Mutating a nanobody against a Eubacteriales collagen repeat protein

The target is Collagen triple helix repeat (20 copies), from Eubacteriales.

Target sequence, possibly a single domain: MKCSDYCTQQTGCPGQQPCRRGPRGRNGRPGPPGPQGEPGPAGPQGPAGEQGPAGGTDDFLSAYATPPQTGADGTDLIFDRNGAVSGNAISHAANSPDVVLQEPGTYYVSFQASVSPGTGASVPASIRLYLTENGSEVAGASAVHTFTAQGTTAVLPFSQIVQVTDAPATLNVAAQGGSFVYGETNLSVVKIR

Starting nanobody, numbered sequentially like the target: QVKLEESGGGLVQAGRSLRLSCAASEHLSRYVALGWFRQAPGKERESVAVIDTDDGSTSYADSVKGRFTISRDNAKKTLYLQMNSLKPEDTAVYYCAAENRRTIEFDSWGQGTQVTVSS

Modelled complex:
């Protein structure tokens, strides 16, 4: 018997098992001619296409903030903590505006925040939130609302697919317009490929 | 390019009412907000009334609160200003304007319609 096929020099081989050769079996007698076969079965259905790569995603991060925070024109929103985190492709430090995409790939990004005019801000006031990648706005990843009264709240959501060719890439949510208060804020990122 | 066209201006006696209309060439939901502005001779243009296109909430200048009502008809692509209890100080050219969703500035303007309130 040969053990060489799986016990080479790389990994610990389970202890070498001696090859056992059983007694040589007797040559079987020729069987009688079989009965005339039934018509052969229809050829097998072709195999189902290969299963695609395993589904699901190994890299994700949810950055969020629950307590109200103040925001202003030209500033980035801060996410004070992380929720679910998996893998190393997406990172965020506590109390940071930065969500860093550490690897090239394709990412799904989802955002929402509850927004109100800042205390004492004049109305009407428009507040726009938008996603940036390395300081450049990501097309289609924005939300805007015009507040006509103090003490009112709107939810500003967006989502987008972001492709990263040169990592690392920093994602931020930037603000434009009047001063505001934001809370119930979440930026969730999933690496698709 | 969006086009806005006001109508309904004219001469009216104090205490009477007037309704302005503004026809838009695009669906009103393409803007973040719509508004009426006015400019009296020798004065700066001022905001009169603003309506948010998402939830229909409204804001008014203090000088017109309780007298003016902004409204819209999305199907007709039309913005309205109902002006009640008009005063001579309401005399101005009235403009409708639309706020750009990306710049968040009122950057589309009508030609204006004159409203003159005589005492």
């Amino acid at each position: 018997m040969k053990c060489s096929d799986y016990c080479t020099q790389q990994t610990g081989c389970p202890g070498q098992q001696p090859c056992r050769r059983g007694p040589r079996g007797r040559n079987g007698r020729p069987g009688p001619p079989g009965p005339q076969g039934e018509p052969g079965p229809a050829g097998p259905q072709g195999p189902a296409g290969e299963q695609g790569p395993a589904g699901g995603t190994d890299d994700f991060l949810s950055a969020y903030a629950t307590p109200p925070q103040t925001g202003a024109d030209g500033t980035d929103l801060i996410f004070d903590r992380n929720g679910a985190v998996s893998g190393n492709a997406i990172s965020h430090a506590a109390n940071s505006p930065d969500v860093v995409l550490q690897e090239p790939g394709t990412y799904y990004v989802s955002f929402q925040a509850s927004v109100s005019p800042g205390t004492g801000a004049s109305v009407p006031a428009s507040i726009r939130l938008y996603l940036t990648e390395n300081g450049s706005e990501v097309a289609g990843a924005s939300a805007v609302h015009t507040f006509t009264a103090q003490g009112t709240t709107a939810v500003l959501p967006f989502s987008q697919i972001v492709q990263v060719t040169d990592a690392p890439a920093t994602l931020n949510v930037a603000a434009q317009g009047g001063s505001f208060v934001y809370g119930e804020t979440n930026l969730s990122v999933v690496k698709i490929r | 390019q969006v086009k806005l066209e006001e109508s309904g201006g004219g001469l009216v006696q104090a205490g009477r009412s007037l309704r302005l209309s503004c026809a838009a060439s695009e669906h009103l939901s393409r803007y973040v907000a719509l508004g009426w502005f006015r400019q009296a001779p020798g004065k700066e243009r001022e905001s009169v009334a603003v309506i948010d296109t998402d939830d229909g909430s409204t804001s008014y200048a203090d000088s017109v609160k309780g007298r003016f009502t902004i409204s819209r008809d999305n199907a007709k692509k039309t913005l309205y200003l109902q002006m009640n209890s008009l005063k001579p100080e309401d005399t101005a050219v009235y403009y409708c304007a639309a706020e750009n969703r990306r710049t968040i500035e009122f950057d589309s303007w009508g030609q204006g319609t004159q409203v003159t309130v005589s005492s």

Nothing here is measured in a lab: all structures and outcomes come from computational prediction.

1. As a variant of the starting design, our initial reference, S57Y+E99Q+R102Q is predicted to be a much weaker binder. In the reference, S57 hydrogen-bonds to target T148, E99 hydrogen-bonds to target S126 and T146, and R102 forms a salt bridge with target E137, despite lying near the target's positive R128. Glutamine cannot keep that bridge, but the mutant has no reliable placement, and we cannot single out a cause.

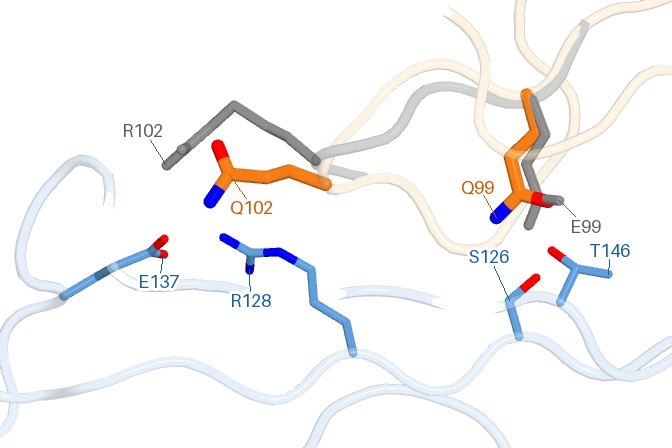
R102Q and E99Q, overlaid on the reference pose near target S126, R128, E137 and T146, with old side chains gray, new ones orange and target residues blue. The close-ups each come from a single predicted structure, whose polar contacts are dashed; the discussion ignores those that don't recur across predictions.

2. What D52L+R101M+R102K does, basically, is sharply reduce predicted binding. The binder's D52 hydrogen-bonds to the backbone of target T146, which a leucine side chain cannot do, and R101 rests against target V144. Lysine keeps the charge at 102 but has a shorter reach. Any of these could matter, and the modelled complex is too uncertain to say which.

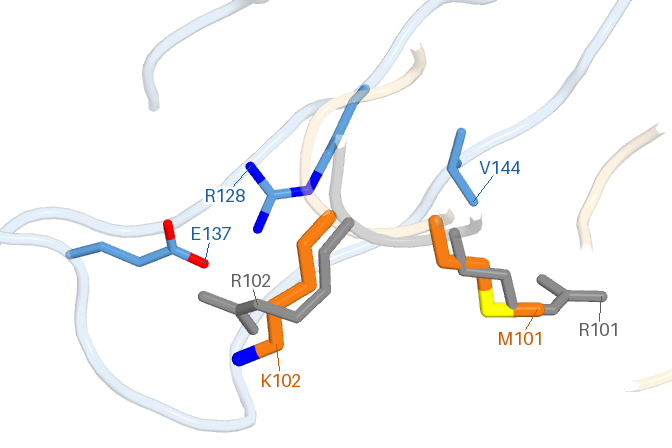
R102K and R101M, with target R128, E137 and V144.

3. The L34M mutant should bind the target about as the reference does. Neither side chain at this CDR1 position makes lasting contact with the target, although the binder's S57 now also nestles against target T148. We keep leucine.

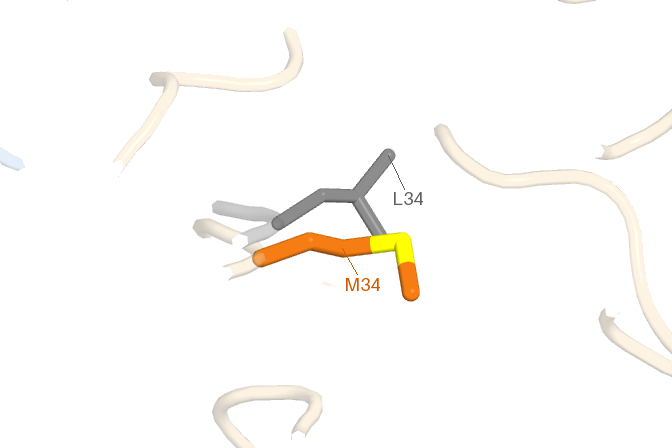
L34M, with no target residue near enough to draw.

4. S59H is predicted to be a stronger binder than the reference. In CDR2, serine touches only target T148. Histidine keeps that contact, extends to target V123 and P124, and hydrogen-bonds to the V123 backbone, while the binder's S57 settles against T148. A ring with a polar nitrogen appears to suit this loop surface. This mutant becomes the reference.

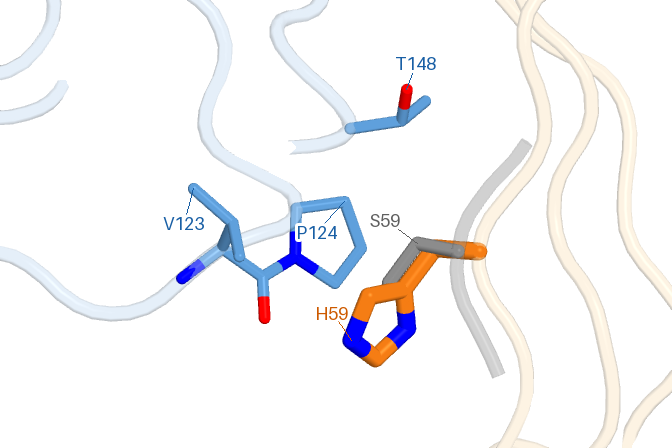
S59H, with target V123, P124 and T148.

5. V50K+S57A+R102D cuts predicted binding severely. It puts a charge where the binder's V50 meets the nonpolar target P124, removes the hydroxyl that bonds to target T148, and places an acid at the position that paired with target E137. Each is plausibly harmful, but no dependable binding mode emerges to separate them.

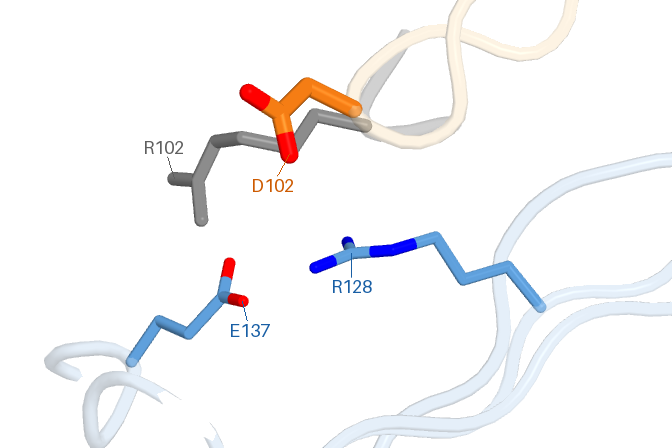
R102D, overlaid on the reference pose near target R128 and E137.

6. The R30D mutant should bind about as avidly as the reference. Neither residue at this CDR1 position engages the target consistently, which probably explains why a charge reversal passes unnoticed. R30 stays.

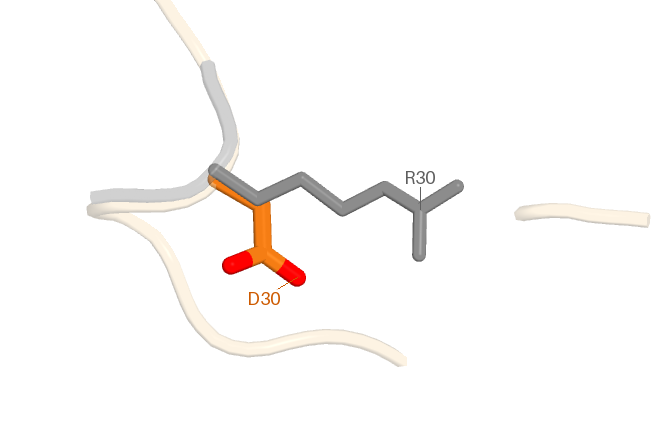
R30D, with no target residue within drawing range.

7. Y31R+D52N+H59S is predicted to be a much stronger binder than the reference. Position 31 has no persistent target contact before or after. N52 keeps aspartate's hydrogen bond to the target T146 backbone and also packs against that residue. Returning to serine at 59 gives up target V123, leaving P124 and T148, and the binder's V32 loses touch with target H145.

Since serine merely restores the starting residue, the gain presumably comes from Y31R, D52N or both. A neutral amide may sit more comfortably than an acid against the backbone, but the contacts hardly explain so large an effect. All three mutations carry into the new reference.

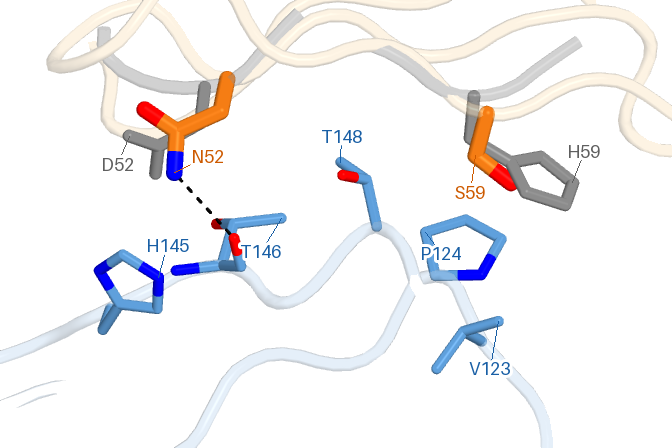
H59S and D52N, with target V123, P124, H145, T146 and T148.

8. What A33L+T58V does is greatly reduce predicted binding. The binder's small A33 sits against target T146, whereas T58 only grazes target T148. Leucine may be too bulky for that spot, though the mutant cannot be placed with confidence and T58V may contribute.

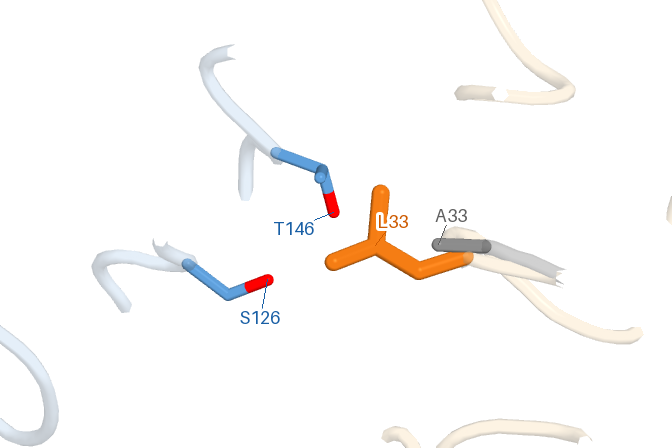
A33L, overlaid on the reference pose near target S126 and T146.

9. The R101I mutant should bind far less avidly than the reference. Isoleucine contacts target V144 just as arginine does, but the neighboring R102 loses the backbone hydrogen bond it makes to target Q176 in the current reference. A side chain that branches close to the backbone may disturb the shape of CDR3.

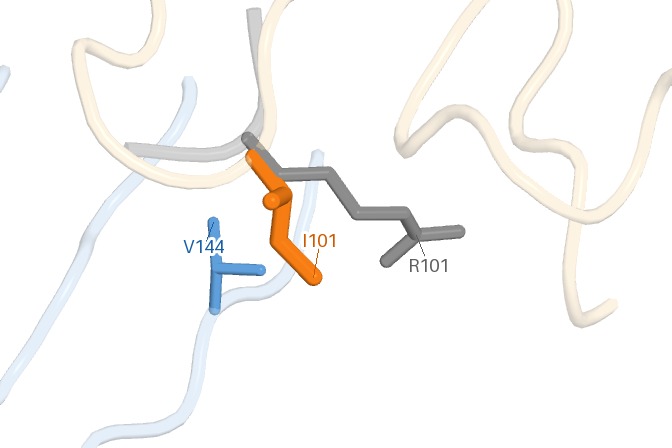
R101I, with target V144.

10. S57K+R102E is predicted to be a weaker binder than the reference. Lysine loses serine's hydrogen bond and only brushes target T148. Glutamate at 102 gives up the salt bridge to target E137 and the backbone bond to target Q176, and scarcely reaches Q176 or R128. The binder's R101 also slips off target V144. An acid might seem a good partner for target R128, but no salt bridge forms.

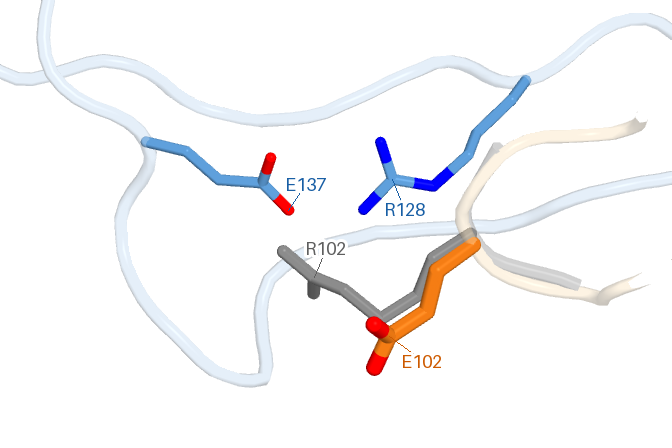
R102E, with target R128 and E137.

11. V50F+R102Y+I104N brings a steep fall in predicted binding. It adds bulk beside target P124, removes the charge facing target E137, and makes a polar residue of the binder's I104, which lies across target S126, R128, Q176 and G177. With no trustworthy arrangement of the complex, these effects cannot be disentangled.

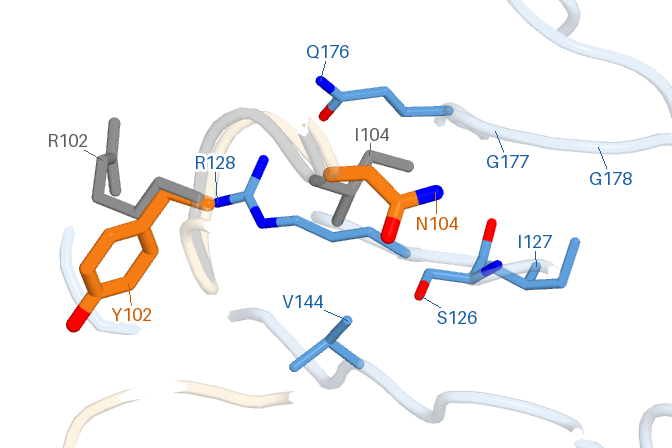
I104N and R102Y, overlaid on the reference pose near target residues including S126, R128, V144 and Q176.

12. The S59R mutant should bind much less avidly than the reference. Serine fits against target P124 and T148, while the arginine mutant finds no convincing position on the target. Histidine was accommodated here earlier, so the trouble is probably arginine's length or charge on this uncharged patch, rather than simply being larger than serine.

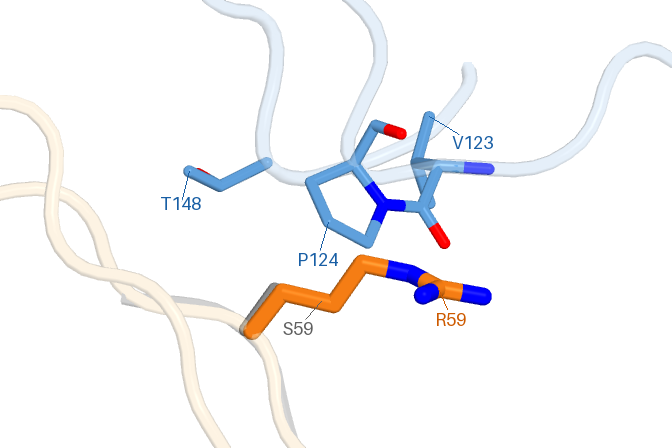
S59R, overlaid on the reference pose near target V123, P124 and T148.

13. S57T is predicted to be about as effective a binder as the reference. Threonine preserves both the hydrogen bond and the packing with target T148, and its extra methyl brings no evident benefit. We keep serine.

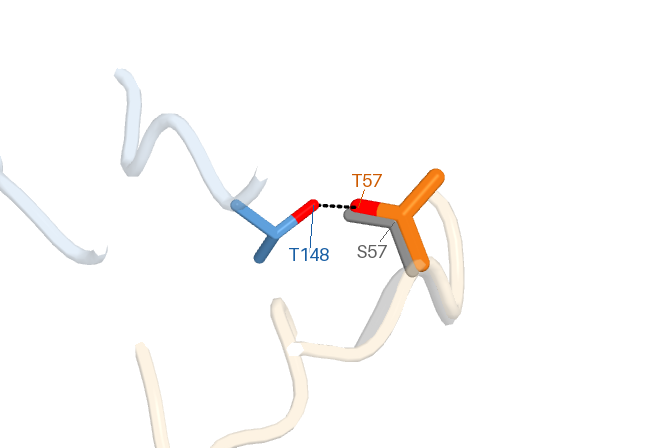
S57T, with target T148.

14. What R101E does is reduce predicted binding. Where arginine lies against target V144, glutamate makes only glancing contact with V144 and target R128. The shorter side chain seems to cover the surface less well. Still, it costs less than isoleucine did, so charge is unlikely to be the whole story.

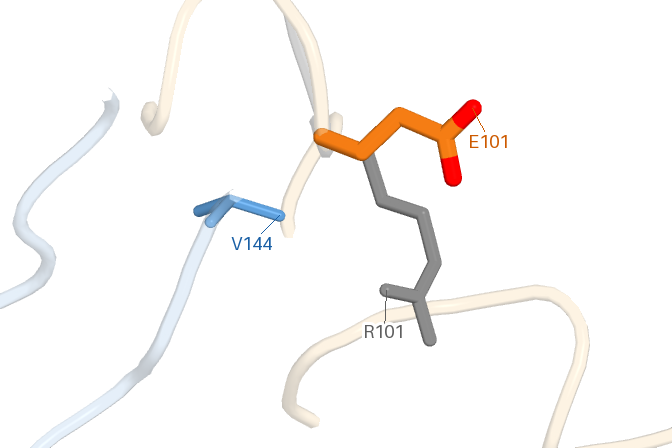
R101E, with target V144.

15. The R101V mutant should bind far less avidly than the reference. Contact with target V144 survives, so the contacts alone do not explain the drop. Valine and isoleucine are both nonpolar and beta-branched, and both fare worse than glutamate, suggesting that this CDR3 position prefers a flexible side chain with a polar tip.

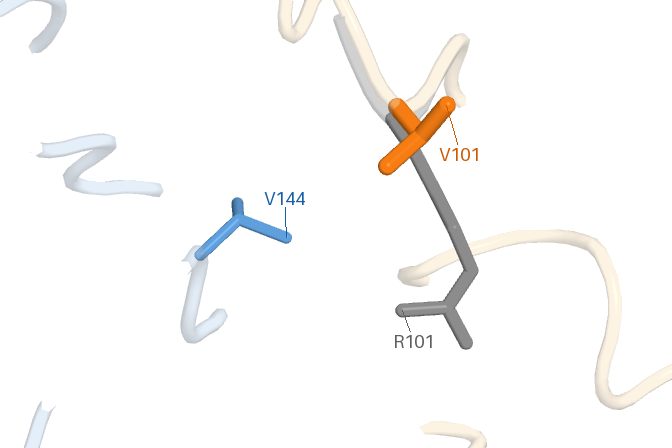
R101V, with target V144.

16. S59W+E99Q is predicted to be a stronger binder than the reference. Tryptophan keeps serine's contacts with target P124 and T148, and adds packing against target V123 and a hydrogen bond to its backbone, much as histidine did. Q99 retains glutamate's hydrogen bonds to target S126 and T146. The backbone of the binder's R102 switches its bond from target Q176 to R128. The new ring is a tempting explanation, but neither mutation is tested alone. Both are kept.

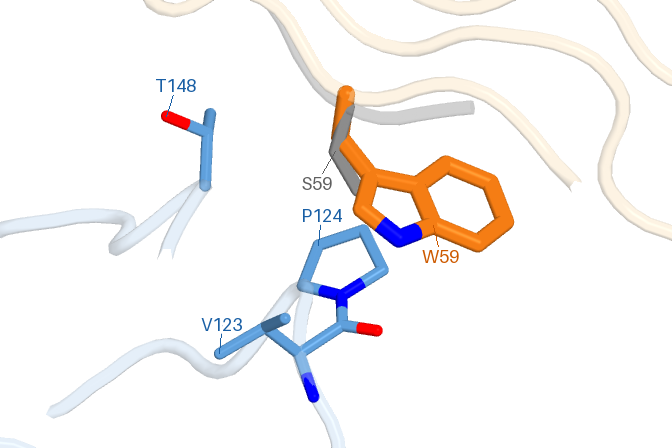
S59W, with target V123, P124 and T148.

This last mutant is the best overall. It carries Y31R+D52N+S59W+E99Q relative to the start and is predicted to bind far better, with a confidently modelled interface.

Final sequence: QVKLEESGGGLVQAGRSLRLSCAASEHLSRRVALGWFRQAPGKERESVAVINTDDGSTWYADSVKGRFTISRDNAKKTLYLQMNSLKPEDTAVYYCAAQNRRTIEFDSWGQGTQVTVSS

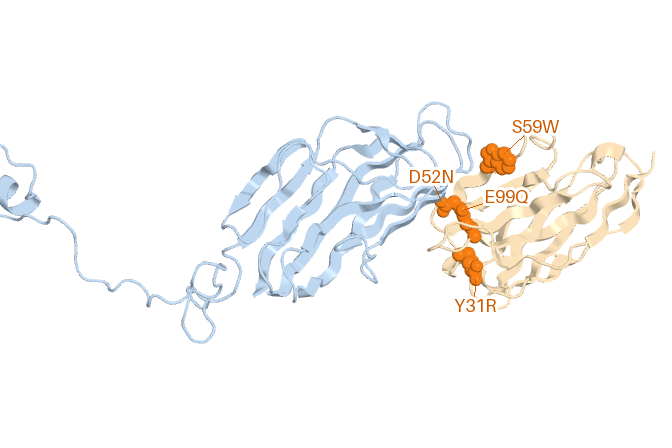
The final complex, with the target pale blue, the binder pale orange and side chains that differ from the start as orange spheres.

So what does this target want? Along its V123, P124, T146 and T148, the predictions favor a CDR2 of uncharged side chains: valine at 50, asparagine at 52 and a small hydroxyl residue at 57. At 59 they favor a ring that can also donate a hydrogen bond, histidine or tryptophan, and disfavor arginine. In CDR1, the binder's V32 and A33 supply compact contacts with target V144 and T146. Positions 30 and 34 tolerate the changes tried, and R31 accompanies a large predicted gain without a steady contact of its own.

In CDR3, the predictions favor a hydrogen-bonding side chain at 99 for target S126 and T146, arginine at 101 over target V144, and arginine at 102 for target E137. The backbone of T103 bonds to target Q176, and I104 provides a nonpolar surface against target S126, R128 and Q176. Avoid small branched hydrophobes or an acid at 101. Be wary, too, of replacing R102 or I104, enlarging A33 or V50, or losing the hydroxyl at 57, though those warnings rest only on combined mutations.